The starting design is an antibody Fv modelled on a Sushi domain of rat zona pellucida sperm-binding protein 3 receptor.

Starting design: VH: EVQLVESGGGLVQPGGSLRLSCAASGFTLKNHNMNWVRQAPGKGLEWVGEITMKVLGSTTHYAESVKGRFTISRDDSKNSLYLQMNSLKTEDTAVYYCARLGPSNNLIYEDNWIENPWGQGTTVTVSS VL: DIVMTQTPLSLSVTPGQPASISCKSSQSLVNKNGVNYLNWVLQKPGQSPQRLIYEASIRDSGVPDRFSGSGSGTDFTLKISRVEAEDVGVYYCMQDLDLITFGQGTKLEIK

Target: NGCIDIPDISYASWDGNRFPLENTAVFEIGTKLKYRCKPGYRANVHDVQIVTCQENLTWSSPSGCER

Folding the sequences together gives this model.
Amino acid sequence: NGCIDIPDISYASWDGNRFPLENTAVFEIGTKLKYRCKPGYRANVHDVQIVTCQENLTWSSPSGCER
Amino acid sequence: EVQLVESGGGLVQPGGSLRLSCAASGFTLKNHNMNWVRQAPGKGLEWVGEITMKVLGSTTHYAESVKGRFTISRDDSKNSLYLQMNSLKTEDTAVYYCARLGPSNNLIYEDNWIENPWGQGTTVTVSS
Amino acid sequence: DIVMTQTPLSLSVTPGQPASISCKSSQSLVNKNGVNYLNWVLQKPGQSPQRLIYEASIRDSGVPDRFSGSGSGTDFTLKISRVEAEDVGVYYCMQDLDLITFGQGTKLEIK
């Protein structure tokens, strides 16, 4: 059991050059992913840019990226 | 403290086999792509191969010079990486390093970790 | 395979003087989000390699600011503004866009 695939976060990217972002991936509960904002966007200064796979099998809510 | 420690090097005759080990501490191996890199005496660094993180299927890729002879594997319960070397040739003589390369390849985040560690290397000598 | 070509292969520098090392890739190292998958790695005498620069221009923690990386696409440069004795060793560029490839290395010596 786990979170299925990486979350879609507006104006963010998951620049793993070898990660099959198009394939189904299953992440264990507690897994943390760090996203990067696309060029021209940035995270809130207090945001750590991390989402966590929660026990309810959903990713935690990100603050995201903004202009 | 993040650390990689290689072992298992030695003297072997051409055609022989040897298995190298790489023990990791301070981070979880299966969450990262891991690499073997070698350096022949007096020469530059040469990539040997990789094993991808578990979530990407733990797939392996090899340099053409070792394909079919070398096999990379990982034991998650021991947090250890292995390089099985078969049909060894004199040109395989080198110091072998295990390394976690490239932060741009890291999807999975760990709090206590921001560097690309290399081990100290283990020496393989293939000689008659 | 992406081929990495370094120039020069050897460099002898007076302490306090600048040094510059060029790295050229056979293919662009820029991904779809504008990130250059180019790294600079230093191997000091008798030591394991260690990364200095990633994403072409970002210094690793603890790397002195006299080291700077620049370039994009296929042409990259590592500069050392004032060479010190501790900087001796072999510098490699390394791409990690498609598998891993190293340049031939540039040996830096103090003269």

Numbering is sequential along each chain, and binder residues are marked VH or VL. CDR-H3 lays VH L107, I108 and Y109 across a patch including target F27, K32 and L33. Around it, salt bridges join VH K30 to target E28, VH E50 to target R18, and VL E55 to target R36. All structures are predicted, and the binding outcomes are computed from them rather than measured.

Each candidate is compared with the parent sequence, the best design so far. Mutations carry forward only where stated.

## Candidate 1

Problem: VH T52R, N106S and E110D replace residues with no steady target contact. Does this variant lose predicted affinity?

Solution: No, predicted affinity is preserved. VH R52 reaches target F19 without evident net benefit, and the other new residues remain unengaged.

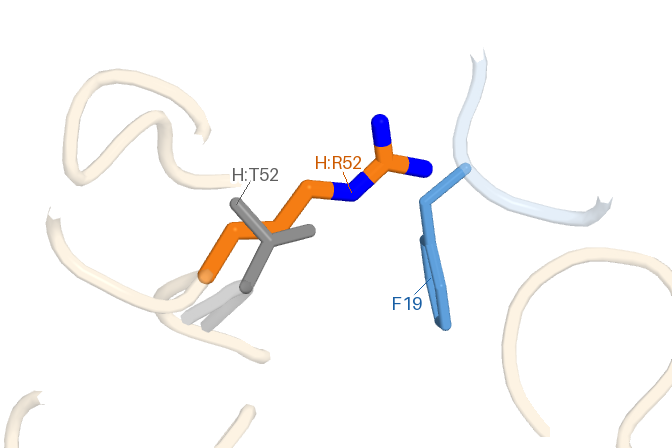
VH T52R with target F19, showing the old side chain in gray, the new in orange and the target in blue. Throughout, dashed lines are the polar contacts of just the one model drawn; the description keeps to bonds found in a majority of the models.

## Candidate 2

Problem: VH N105D changes an unengaged residue, VH I108L one resting on target F27 and T31, and VL N33Y one hydrogen-bonded to target D15. True or false: these mutations favor predicted binding.

Solution: False; they disfavor it. VL Y33 keeps the bond, but VH D105 and L108 only graze the target, and VH L107 leaves target F27. Poorer hydrophobic packing may be responsible.

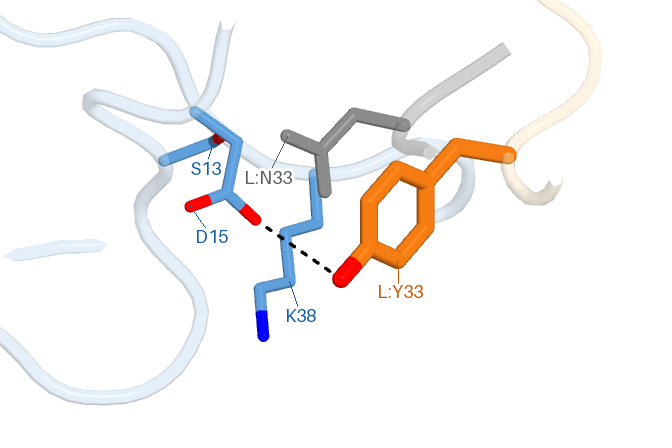
VL N33Y with target S13, D15 and K38.

## Candidate 3

Problem: VH L56Y alters a contact with target F19, VH N105S an unengaged position, and VH L107I contacts with target I6, W14, F19, F27 and L33. How does predicted affinity compare?

Solution: It closely matches the parent sequence. The binder shifts, placing VH I107 against target L21, F27 and L33. New backbone hydrogen bonds to target K32 and K34 may offset losses that include the VH K30 salt bridge.

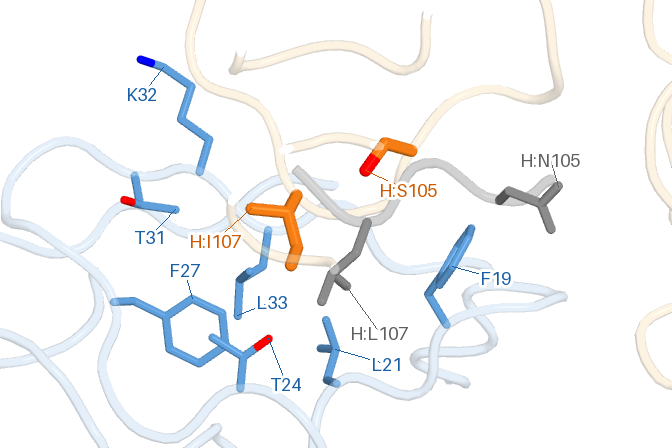
VH L107I and N105S with target F19, L21, F27 and L33.

## Candidate 4

Problem: VH D111H replaces an aspartate that brushes target K32. Is it expected to bind worse?

Solution: No, about equally. Histidine finds no lasting partner, suggesting that the original contact contributes little.

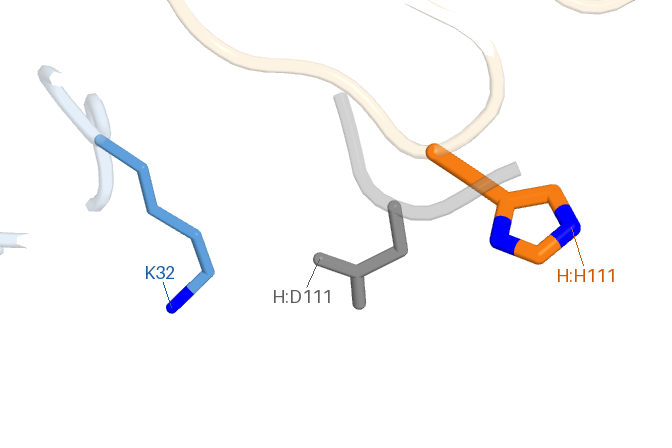
VH D111H with target K32.

## Candidate 5

Problem: VL E55L replaces the glutamate paired with target R36. Does the modelled variant hold on more tightly?

Solution: Seemingly not; its predicted grip loosens greatly. No reliable binding arrangement emerges. Leucine cannot balance arginine's charge, so the missing salt bridge is the likely cause.

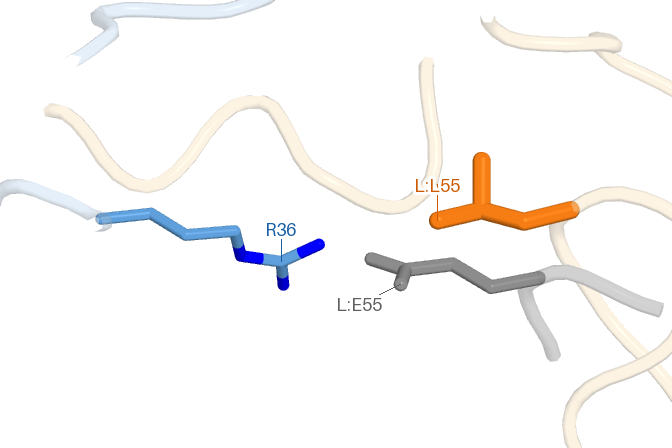
VL E55L with target R36.

## Candidate 6

Problem: VH I108R changes a residue lying against target F27 and T31, VL L97K one with a backbone hydrogen bond to target N17, and VL L99R one grazing target R18. Is predicted affinity lost?

Solution: Yes, by a large margin. The binder cannot be placed with confidence. Added positive charge may suit neither the hydrophobic patch nor target R18, though no mutation is tested alone.

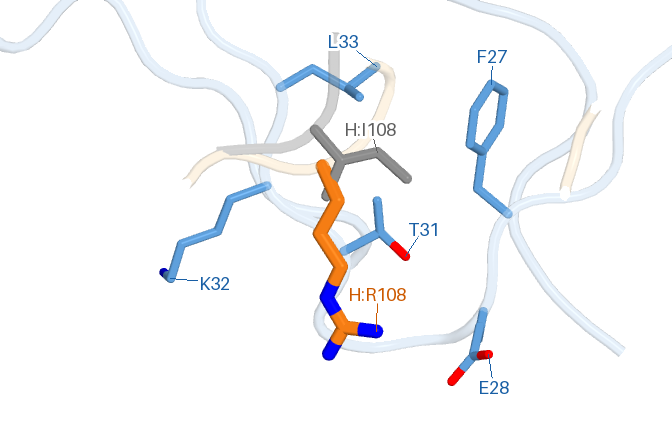
VH I108R with target F27, E28, T31, K32 and L33.

## Candidate 7

Problem: VL N31R replaces an asparagine lightly touching target D15. True or false: this favors predicted binding.

Solution: False; it strongly disfavors it. The modelled placement becomes uncertain, leaving no contacts to interpret. Arginine may be too bulky here, despite the nearby negative charge.

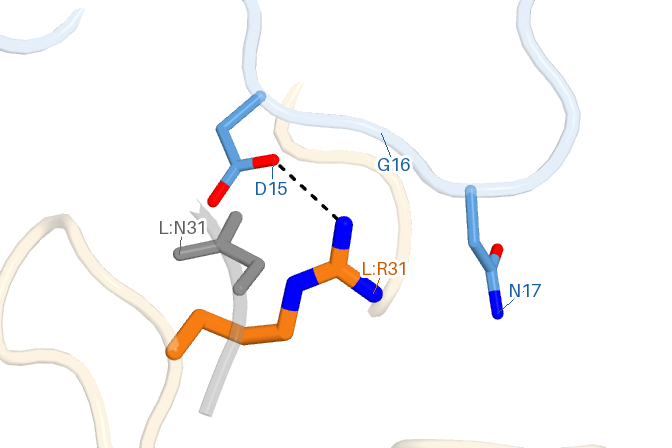
VL N31R with target D15, G16 and N17.

## Candidate 8

Problem: VH L56E alters packing against target F19, VH L107T the central hydrophobic contact, and VL N33R a hydrogen-bond partner of target D15. How does predicted affinity compare?

Solution: It falls short of the parent sequence. VH E56 still meets target F19, but VH T107 trades its packing for a backbone bond to target K34, and VL R33 approaches target R36. Reduced burial and charge repulsion could both contribute.

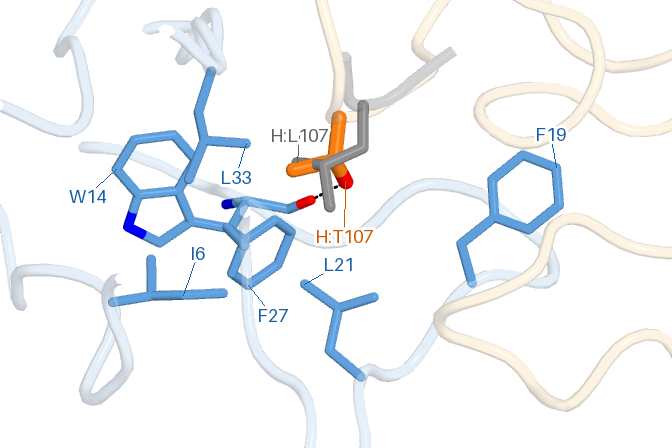
VH L107T with target I6, W14, F19, F27 and L33.

## Candidate 9

Problem: VH T52R and N106S, at unengaged positions, accompany VH L56F, where leucine meets target F19. Is this variant expected to bind worse?

Solution: No, better, and it becomes the parent sequence. VH F56 covers target F19 and P20, VH R52 skims target R18, and VH S106 stays free. The broader aromatic surface plausibly helps, although its effect is not isolated.

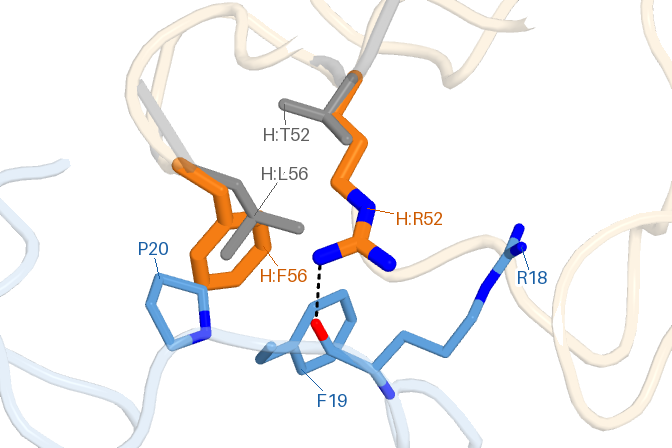
VH L56F and T52R with target R18, F19 and P20.

## Candidate 10

Problem: VL K32E reverses a charge that has no steady target partner. Does the modelled variant hold on more tightly?

Solution: Seemingly yes, and the mutation is kept. The glutamate is also unengaged, but VH K54 gains a salt bridge with target E22. VH V55 bonds to that residue's backbone and meets target L21, while VH L107 leaves target W14. The benefit appears indirect.

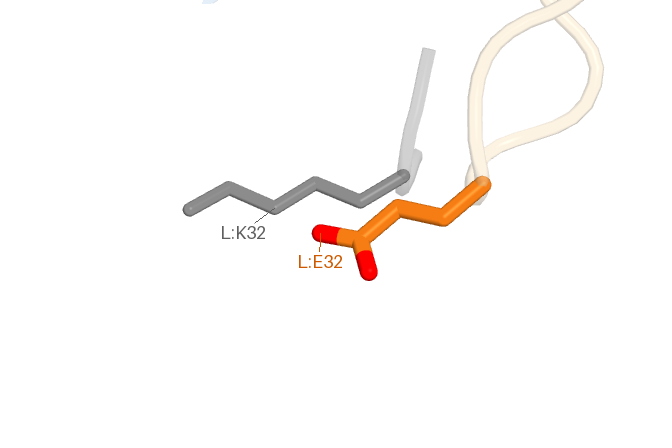
VL K32E, with no target residue close enough to draw.

## Candidate 11

Problem: VH D111E changes a currently unengaged residue, and VL L97G one that now makes a backbone hydrogen bond with target R18. Does this variant lose predicted affinity?

Solution: No, it gains predicted affinity, and both mutations carry forward. VL G97 keeps the bond, and VH E111 stays unengaged. Glycine may ease the loop's fit, but the contacts do not explain the gain.

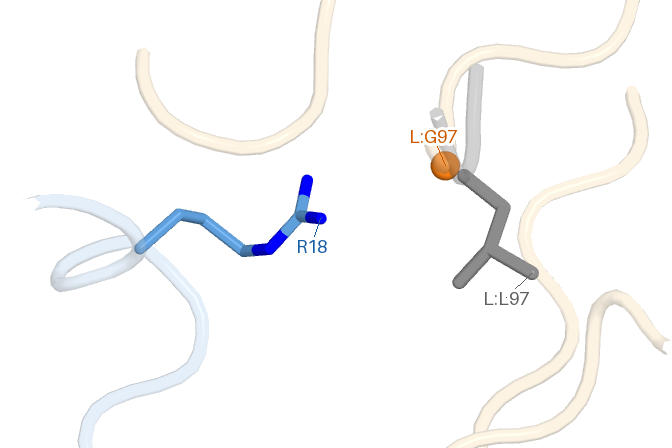
VL L97G with target R18.

## Candidate 12

Problem: VH E110D, VL V30L and VL D98G all replace residues lacking stable target contacts. True or false: they favor predicted binding.

Solution: False; they disfavor it. VL G98 brushes target R18, VH L107 shifts from target G16 and N17 to W14 and F27, and the salt bridge to target E22 disappears. This rearrangement may account for the decline.

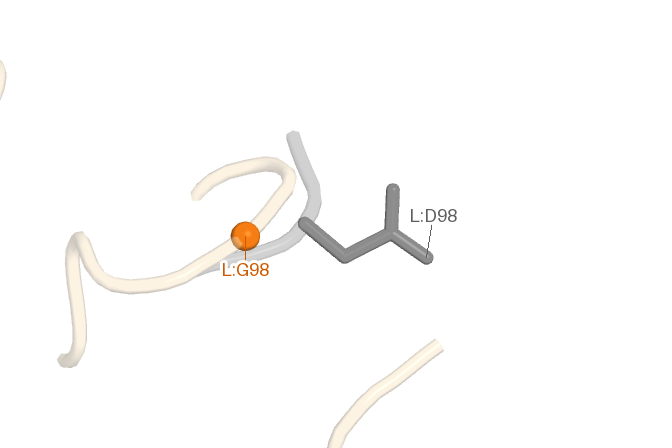
VL D98G, with no target residue close enough to draw.

## Candidate 13

Problem: VH R52T restores threonine where arginine now lies against target F19. How does predicted affinity compare?

Solution: It falls short of the parent sequence. Threonine still meets target F19, but VH K54 loses target E22 and VH P103 loses target R18. Arginine seems to support the surrounding interface in this background, although candidate 1 shows no net gain with it.

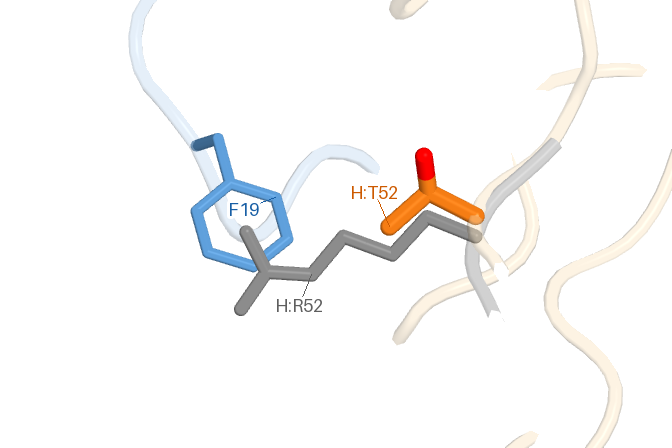
VH R52T with target F19.

## Candidate 14

Problem: VH I114N makes an unengaged position polar. Is it expected to bind worse?

Solution: No, about equally, so the parent sequence stays. Asparagine also lacks a target partner, which probably explains the tolerance. VH L107 gains contact with target F27 without evident benefit.

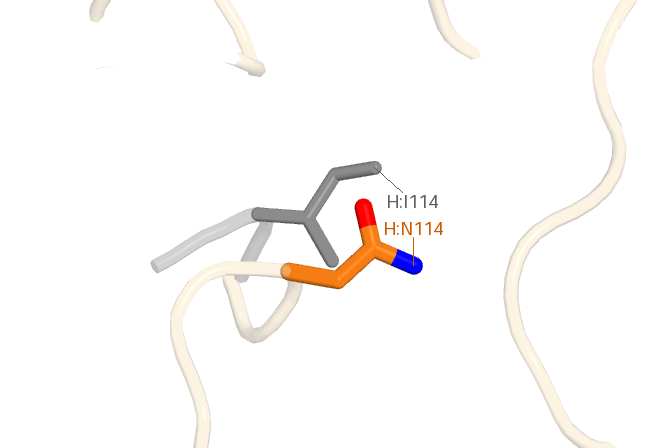
VH I114N, with no target residue close enough to draw.

## Candidate 15

Problem: VH H32Y changes an unengaged residue, VL Y37A a ring resting on target R18, and VL G97L a backbone partner of that arginine. Does the modelled variant hold on more tightly?

Solution: Seemingly not; its predicted grip loosens. VH Y32 and VL A37 make no steady contact, and VL L97 only skims target R18. Losing both the ring and the hydrogen bond there is a plausible cause.

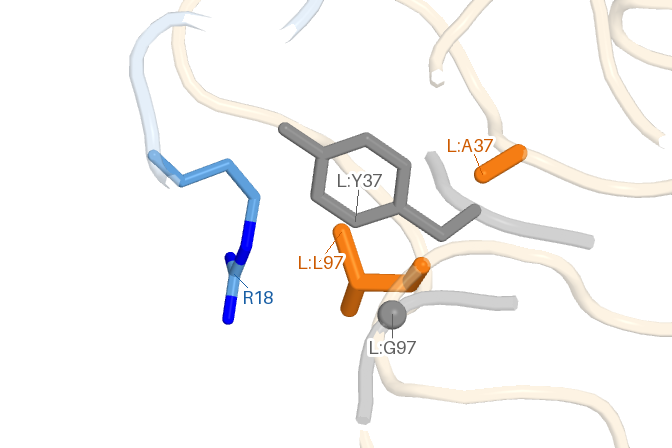
VL G97L and Y37A with target R18.

## Candidate 16

Problem: VH K30S replaces the salt-bridge partner of target E28, and VL D60A an unengaged residue. VH L107I changes a leucine nestled against target I6, G16, N17 and L33 and backbone-bonded to target K34. Is predicted affinity lost?

Solution: Yes, it drops sharply. VH I107 keeps only the backbone bond, VH S30 and VL A60 are unengaged, and CDR-H2 releases target L21 and E22. These losses probably add up, since candidate 3 tolerates VH L107I in another setting.

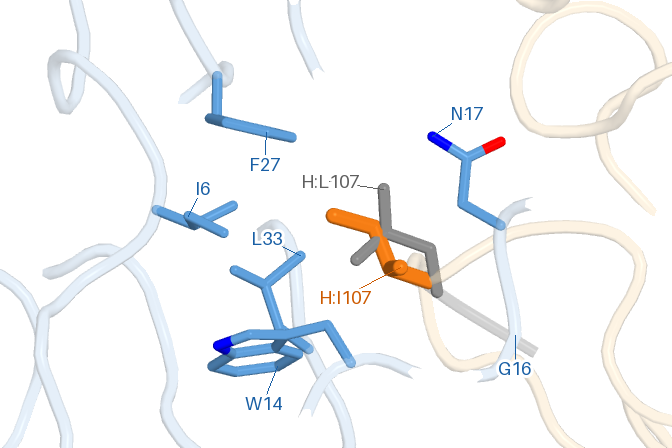
VH L107I with target I6, W14, G16, N17, F27 and L33.

## What the target wants

The best design is candidate 11, which is predicted to bind far better than the start and has a confidently modelled interface. It carries VH T52R, L56F, N106S and D111E, with VL K32E and L97G.

Final design: VH: EVQLVESGGGLVQPGGSLRLSCAASGFTLKNHNMNWVRQAPGKGLEWVGEIRMKVFGSTTHYAESVKGRFTISRDDSKNSLYLQMNSLKTEDTAVYYCARLGPSNSLIYEENWIENPWGQGTTVTVSS VL: DIVMTQTPLSLSVTPGQPASISCKSSQSLVNENGVNYLNWVLQKPGQSPQRLIYEASIRDSGVPDRFSGSGSGTDFTLKISRVEAEDVGVYYCMQDGDLITFGQGTKLEIK

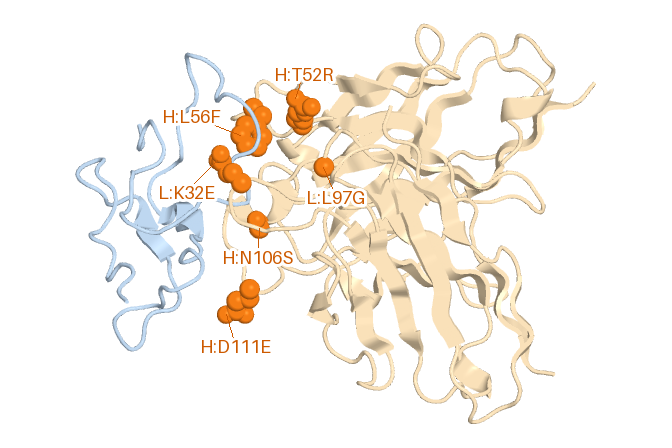
The final complex, with the target pale blue, the binder pale orange and side chains differing from the start as orange spheres.

The predictions favor a hydrophobic CDR-H3 center: VH L107 against target I6 and L33, VH I108 against target F27 and T31, and aromatic VH Y109 along target K32, K34 and I50. Backbone hydrogen bonds tie this loop to the target strand. In CDR-H2, they favor arginine at VH 52, with nonpolar VH V55 and F56 covering the loop around target F19 and L21.

Around this center, they favor complementary charges: VL E55 for target R36 has the clearest support, followed by VH K30 for target E28 and VH K54 for target E22. Target R18 is best accommodated by the VL Y37 ring and backbone bonds involving VL D96 and G97. Glutamate is preferred to lysine at VL 32, even without direct contact.

The predictions argue against leucine at VL 55 and arginine at VL 31. Less certainly, because the mutations come in groups, they discourage polar or charged residues at VH 107 and 108, and added positive charge on VL near target R18 or R36.